# Reshaping a minibinder against a DUF4160 protein

A lone tyrosine stands out on one edge of a bacterial DUF4160 domain-containing protein, an aromatic ring among lysines, leucines and isoleucines. That edge was the target site for a 64-residue minibinder.

Target sequence: MPVLKELSEKCGFKIIIPVNDHEPKHVHLFKGADDFAKIEIETLKIVRSYLKKGELKQAIEIIKSNQNYLIRKWEEITGGQNDKM

Starting binder: DDDDEIRIFAEELPDGGLIVRVIFESGDTIYVRFPASINVESSEENIKILEEVLDAVDEYLEEQ

Predicted starting complex, target first:
């Protein structure tokens, strides 16, 4: 699974965009092999979370601060379903 | 073995709303529910949702 290494180094979890993902554009947040959260990139909507309070706050801040980068990576990894149409 | 901190479990409802379950170290649980209208608009609204959940957590801890 494509790990967004640069952003993941700034926190205690891995930020991942799985290859077979689909709209809305989102990221998954992993701790080890476990999927702890799914957060939409453009809206910051918390679709699903099991993160600790501090981790969730950090995740939202990182996504908010890097939205353009994450949208581009999402499109590169998943084939850009929304933008190509 | 986790860090024994408050966990915030969020799940989208079928109507597009959000239910947030907060699980404390004690095992106590509180719920915060948001209507579907909040999930349509903006990142600013979703940040406010997170802030409201965190406020509810603080309020619960003060009352315990």
């Amino acid at each position: 699974m494509p790990v967004l290494k640069e952003l993941s180094e700034k926190c205690g979890f891995k930020i991942i965009i799985p290859v077979n993902d689909h709209e809305p554009k989102h990221v998954h947040l992993f701790k080890g092999a476990d999927d702890f959260a799914k957060i939409e990139i453009e809206t910051l909507k918390i679709v699903r979370s099991y993160l600790k309070k501090g981790e969730l706050k950090q995740a939202i801040e990182i996504i908010k601060s890097n939205q353009n980068y994450l949208i581009r990576k999402w499109e590169e990894i998943t084939g850009g379903q929304n933008d190509k149409m | 073995d986790d860090d024994d901190e408050i966990r915030i479990f969020a799940e989208e409802l079928p109507d597009g709303g959000l239910i947030v379950r907060v699980i404390f170290e004690s095992g106590d649980t509180i719920y915060v529910r948001f209507p579907a209208s909040i999930n349509v608009e903006s990142s600013e609204e979703n940040i406010k949702i997170l802030e409201e959940v965190l406020d509810a957590v603080d309020e619960y801890l003060e009352e315990q």

All structures and effects here were computed rather than measured, with each outcome resting on a model's assessment of the interface.

In the starting model, the binder's first strand paired with the target's backbone around V47 to K53, while its helix lay against target residues including L44, L56 and I60.

## 1. I8->M + L54->Q

Binder I8, on the strand, hydrogen-bonded through its backbone to target S49 and L51 and rested against K53 and L56. Binder L54, on the helix, touched target K53 and K57.

With both replacements applied, binding was predicted to weaken sharply, and the starting design stayed. No reliable bound arrangement emerged. Polar glutamine may have disrupted a greasy contact, though methionine could share the blame.

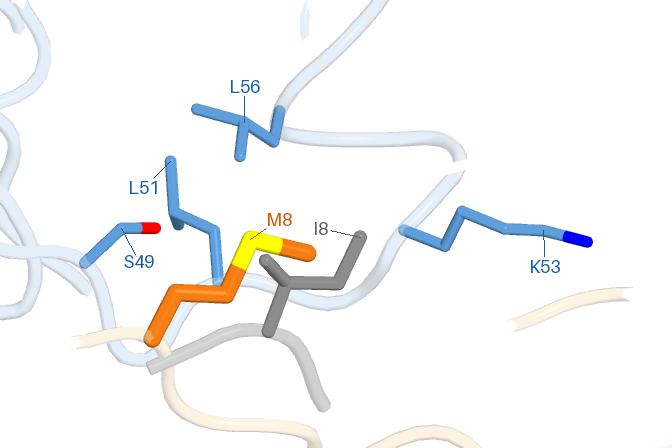
I8->M near target S49, L51, K53 and L56, with the old side chain gray, the new one orange and target residues blue. In every panel, a dashed line is a polar contact in that particular model; the description keeps to bonds found in a majority of the models.

## 2. R7->Q

On the binder's strand, R7 leaned on target Y50 and K52, with its positive charge near both K31 and K52.

R7->Q strengthened predicted binding and was kept. Glutamine only grazed target Y50 and L51, so the benefit probably came from relieving charge repulsion in this pose.

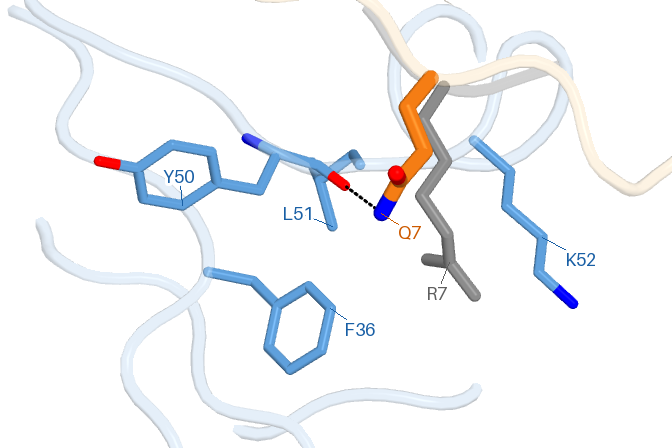
R7->Q beside target F36, Y50, L51 and K52.

## 3. I8->L + L54->F

Binder I8 and L54 both touched target K53, with the former also reaching L56 and the latter K57.

The way I see it, this pair was a predicted gain for binding, and it was carried forward. Binder F54 added contact with target L56, plausibly because its ring covered more nonpolar surface. Binder L8 held a backbone bond to target S49 but lost isoleucine's other contacts. The backbone bond to target K53 moved from binder I6 to D4, and binder D2 bonded to target G54. Neither replacement could be credited alone.

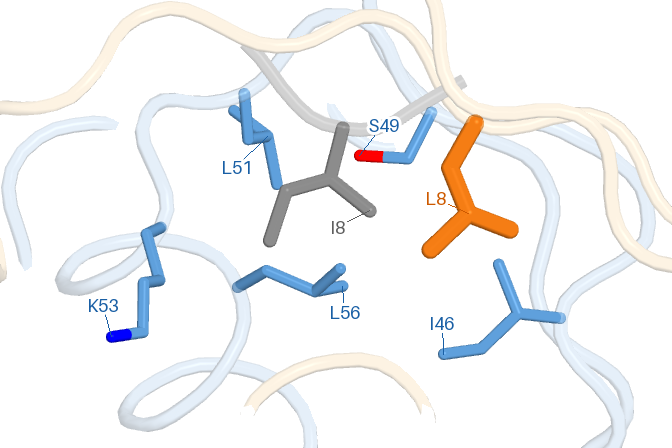
I8->L among target I46, S49, L51, K53 and L56.

## 4. A10->Y + S43->R

Binder A10 made a strand backbone bond to target V47, while binder S43, on the helix, sat against target T43 and L44.

This mutant probably bound less strongly, according to the model, and was dropped. Binder Y10 touched target I46 but lost the V47 bond, and binder R43 added hydrogen bonds to target Q67 and the K64 backbone. One or both bulky side chains may have disturbed the fit despite the new contacts.

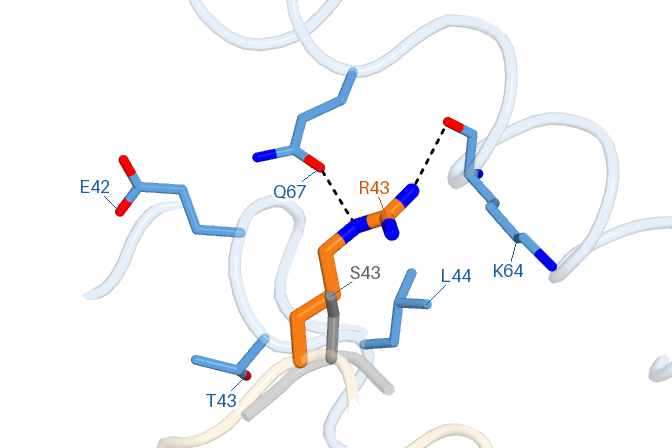
S43->R with target E42, T43, L44, K64 and Q67.

## 5. A10->G + E41->A

Binder A10 paired with target V47, and E41, in a binder loop, formed a salt bridge with target K45.

It seemed from the prediction that this mutant bound less strongly than the best design so far, so it was set aside. The V47 bond survived, but binder A41 only brushed target T43. The lost salt bridge could explain this, as could glycine's tendency to loosen a strand.

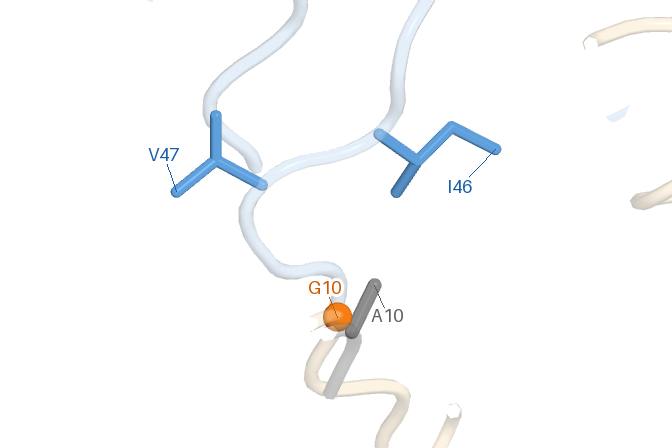
A10->G next to target I46 and V47.

## 6. D4->L

In the binder's opening loop, D4 shared a backbone hydrogen bond with target K53.

With D4->L applied, contact with the target was expected to strengthen, and the replacement was adopted. Leucine kept the bond and also settled against K53, while binder N46 regained contact with target L44. Lysine carries its charge on a long hydrocarbon stem, which likely suited a nonpolar neighbor.

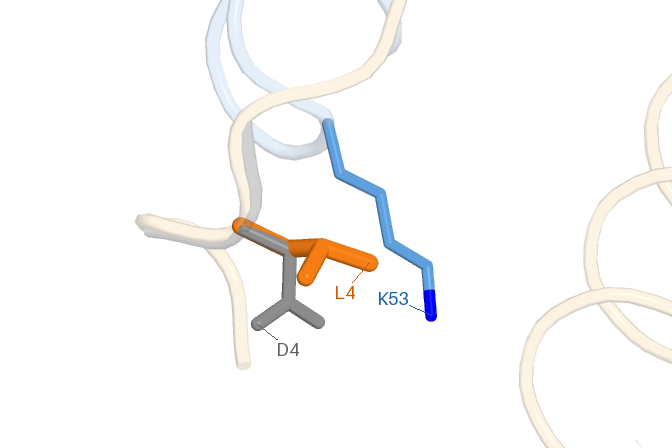
D4->L alongside target K53.

## 7. F54->Y

The ring of binder F54 lay against target K53, L56 and K57.

F54->Y left predicted binding essentially unchanged, so phenylalanine stayed. Tyrosine retained only the K53 contact, and salt bridges from binder D2 and D58 to target K57 and K53 disappeared. A new bridge from binder E5 to target K52, plus contact between binder L50 and target L56, may have compensated.

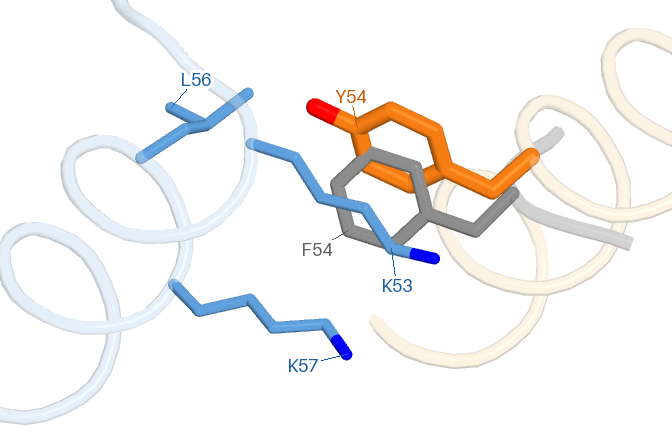
F54->Y near target K53, L56 and K57.

## 8. Q7->R + S43->A

By now binder Q7 rested on target Y50, and binder S43 still touched target T43 and L44.

As I read the prediction, this pair was a non-event for binding, and it was not kept. Both new side chains preserved those contacts. The restored arginine no longer showed its earlier closeness to the target's lysines, suggesting that its cost depended on the surrounding pose.

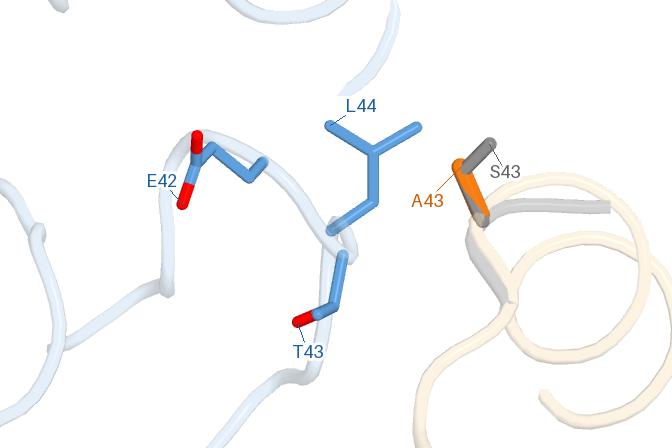
S43->A beside target E42, T43 and L44.

## 9. L8->S + L50->K

Binder L8 paired with the backbone of target S49, while binder L50 reached from the helix to target I46.

The mutant probably bound far less strongly, judging by the model, and was discarded. It had no dependable docked position. A polar serine and a charged lysine were likely poor partners for the target's greasy patch and may also have destabilized the binder's core.

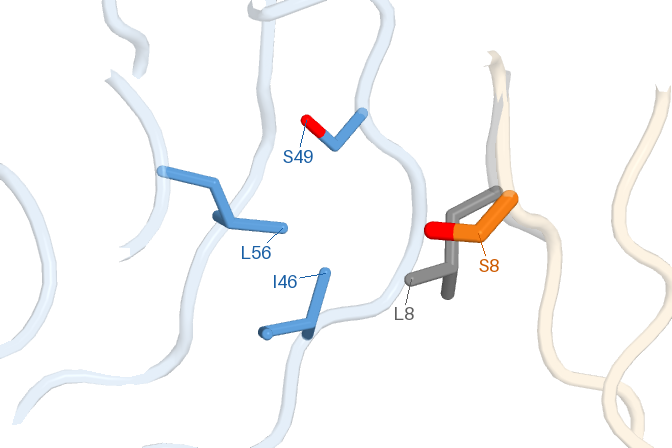
L8->S laid onto the earlier design's pose, with target I46, S49 and L56.

## 10. E5->N + I6->N

Binder E5, in the opening loop, touched target K52. Binder I6, on the strand, skimmed target S49, Y50 and L51.

This mutant appeared, in the model, to bind far less strongly than the best design so far, and was rejected. Both asparagines made only glancing contact, and binder D2 lost its hold on target G54 and K57. Those changes hardly explained so large a drop, but asparagine favors strands poorly and may have frayed this one.

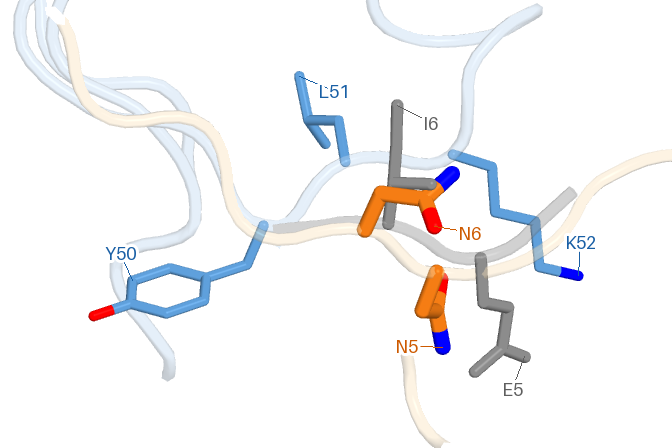
E5->N + I6->N near target Y50, L51 and K52.

## 11. S43->H

The small side chain of binder S43 sat against target T43 and L44.

With S43->H applied, binding was predicted to weaken, so serine remained. Histidine kept target L44, reached K64 and hydrogen-bonded to Q67, but lost T43. Taken with the earlier arginine mutant, this suggested that bulk fitted poorly here, even when it brought a hydrogen bond.

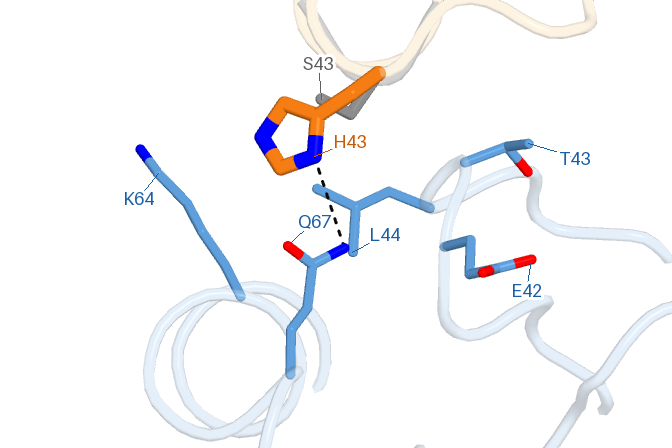
S43->H among target E42, T43, L44, K64 and Q67.

## 12. L8->F + A10->S

Binder L8 and A10 held target S49 and V47, respectively, through backbone hydrogen bonds.

Together, the replacements strengthened modelled binding and were carried forward. Both bonds persisted, binder F8 nestled against target I46 and L56, and binder S10 added a hydrogen bond to the I46 backbone. The ring plausibly filled nonpolar space while serine supplied a polar contact with little bulk, though their contributions were not separated.

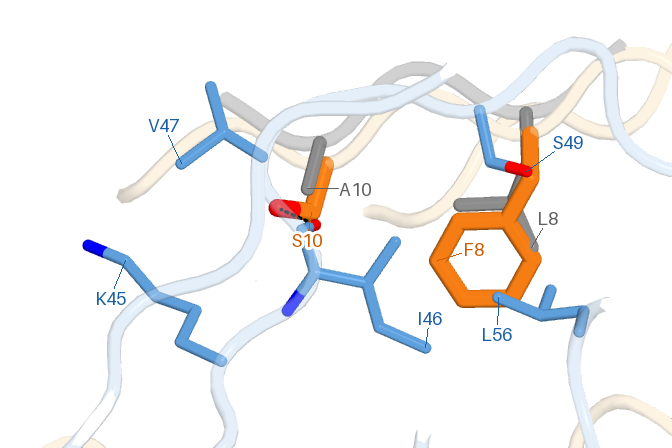
L8->F + A10->S with target K45, I46, V47, S49 and L56.

## 13. D2->R

Near the binder's tip, D2 touched target G54 and shared a backbone bond with it.

To my eye, D2->R was a non-event for predicted binding, and aspartate stayed. Arginine found no lasting partner, but binder D3 picked up target K52 and bonded to the backbones of G54 and E55. The loop apparently traded one foothold for another.

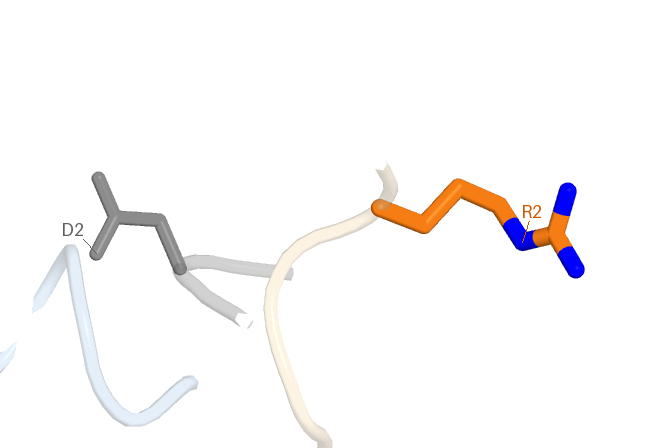
D2->R with the old binder laid onto the new pose and no target residue close enough to draw.

## 14. S43->A

Binder S43, still touching target T43 and L44, was this time changed to alanine alone.

The S43->A mutant probably bound about as strongly, by the model's estimate, and was not adopted. Alanine kept both contacts, implying that small size mattered more than serine's hydroxyl.

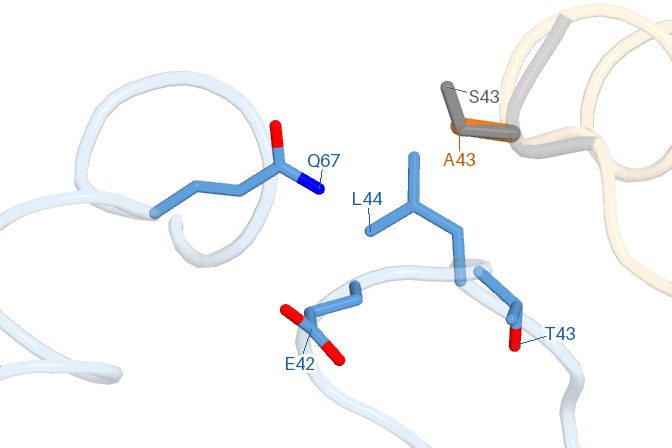
S43->A near target E42, T43, L44 and Q67.

## 15. D3->A + E5->D

In the binder's opening loop, D3 grazed target K52 and E5 lay against it.

It seemed that this mutant matched the best design so far in predicted binding, and neither replacement was retained. Binder A3 stayed peripheral, D5 formed a salt bridge with target K52, and binder F54 lost target K57. The gain and loss may have cancelled, and exposed salt bridges often add little.

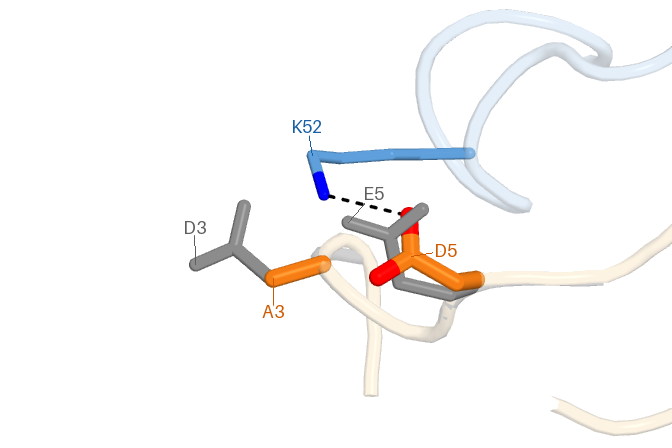
D3->A + E5->D beside target K52.

## 16. E12->L + L50->M

On the binder's strand, E12 formed a salt bridge with target K45. Binder L50 touched target I46 and I60.

With both replacements applied, binding was expected to persist about unchanged, and the pair was left out. Binder L12 had no stable target contact, while M50 preserved both of leucine's. The bridge was perhaps dispensable, unless methionine offset its loss.

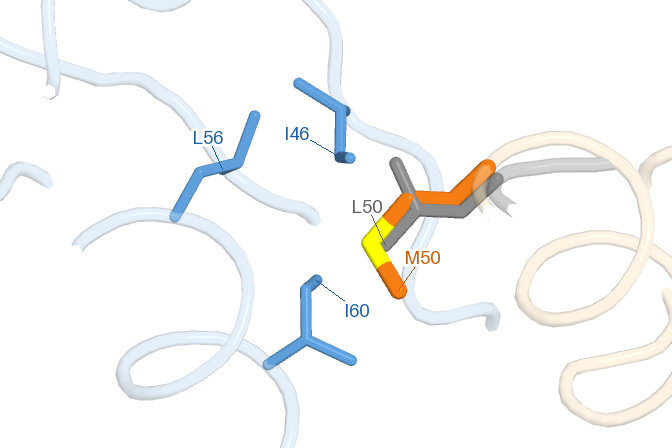
L50->M among target I46, L56 and I60.

## What this target wants from a binder

The best design overall was mutant 12, carrying D4->L + R7->Q + I8->F + A10->S + L54->F relative to the start. Its predicted binding was far better, and its interface was modelled with confidence.

Final binder: DDDLEIQFFSEELPDGGLIVRVIFESGDTIYVRFPASINVESSEENIKILEEVFDAVDEYLEEQ

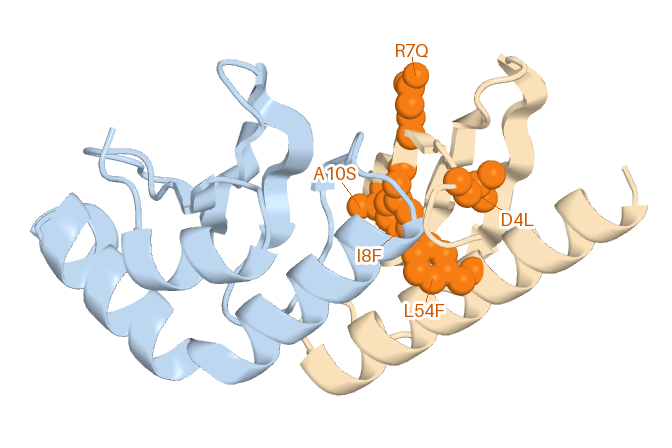
The final complex, with the target pale blue, the binder pale orange and side chains that differ from the start as orange spheres.

The predictions favored backbone pairing along the target's edge, with binder positions 2, 4, 8 and 10 bonding to target G54, K53, S49 and V47, respectively. Beside that seam, they favored nonpolar side chains: binder F8, L50 and F54 covered target I46, L56 and I60, and binder L4 lay against target K53.

Elsewhere on the binder, they favored neutral glutamine at 7 beside target Y50, although arginine was later tolerated, and a small serine or alanine at 43. Serine suited position 10, at least alongside F8. Several salt bridges came and went with little net effect.

The changes to avoid, by these predictions, were polar or charged residues at binder positions 8, 50 and 54 (aromatic Y54 excepted), asparagines at 5 and 6, and glycine or tyrosine at 10, though all were tested only in pairs. Bulk at 43 was disfavored even on its own.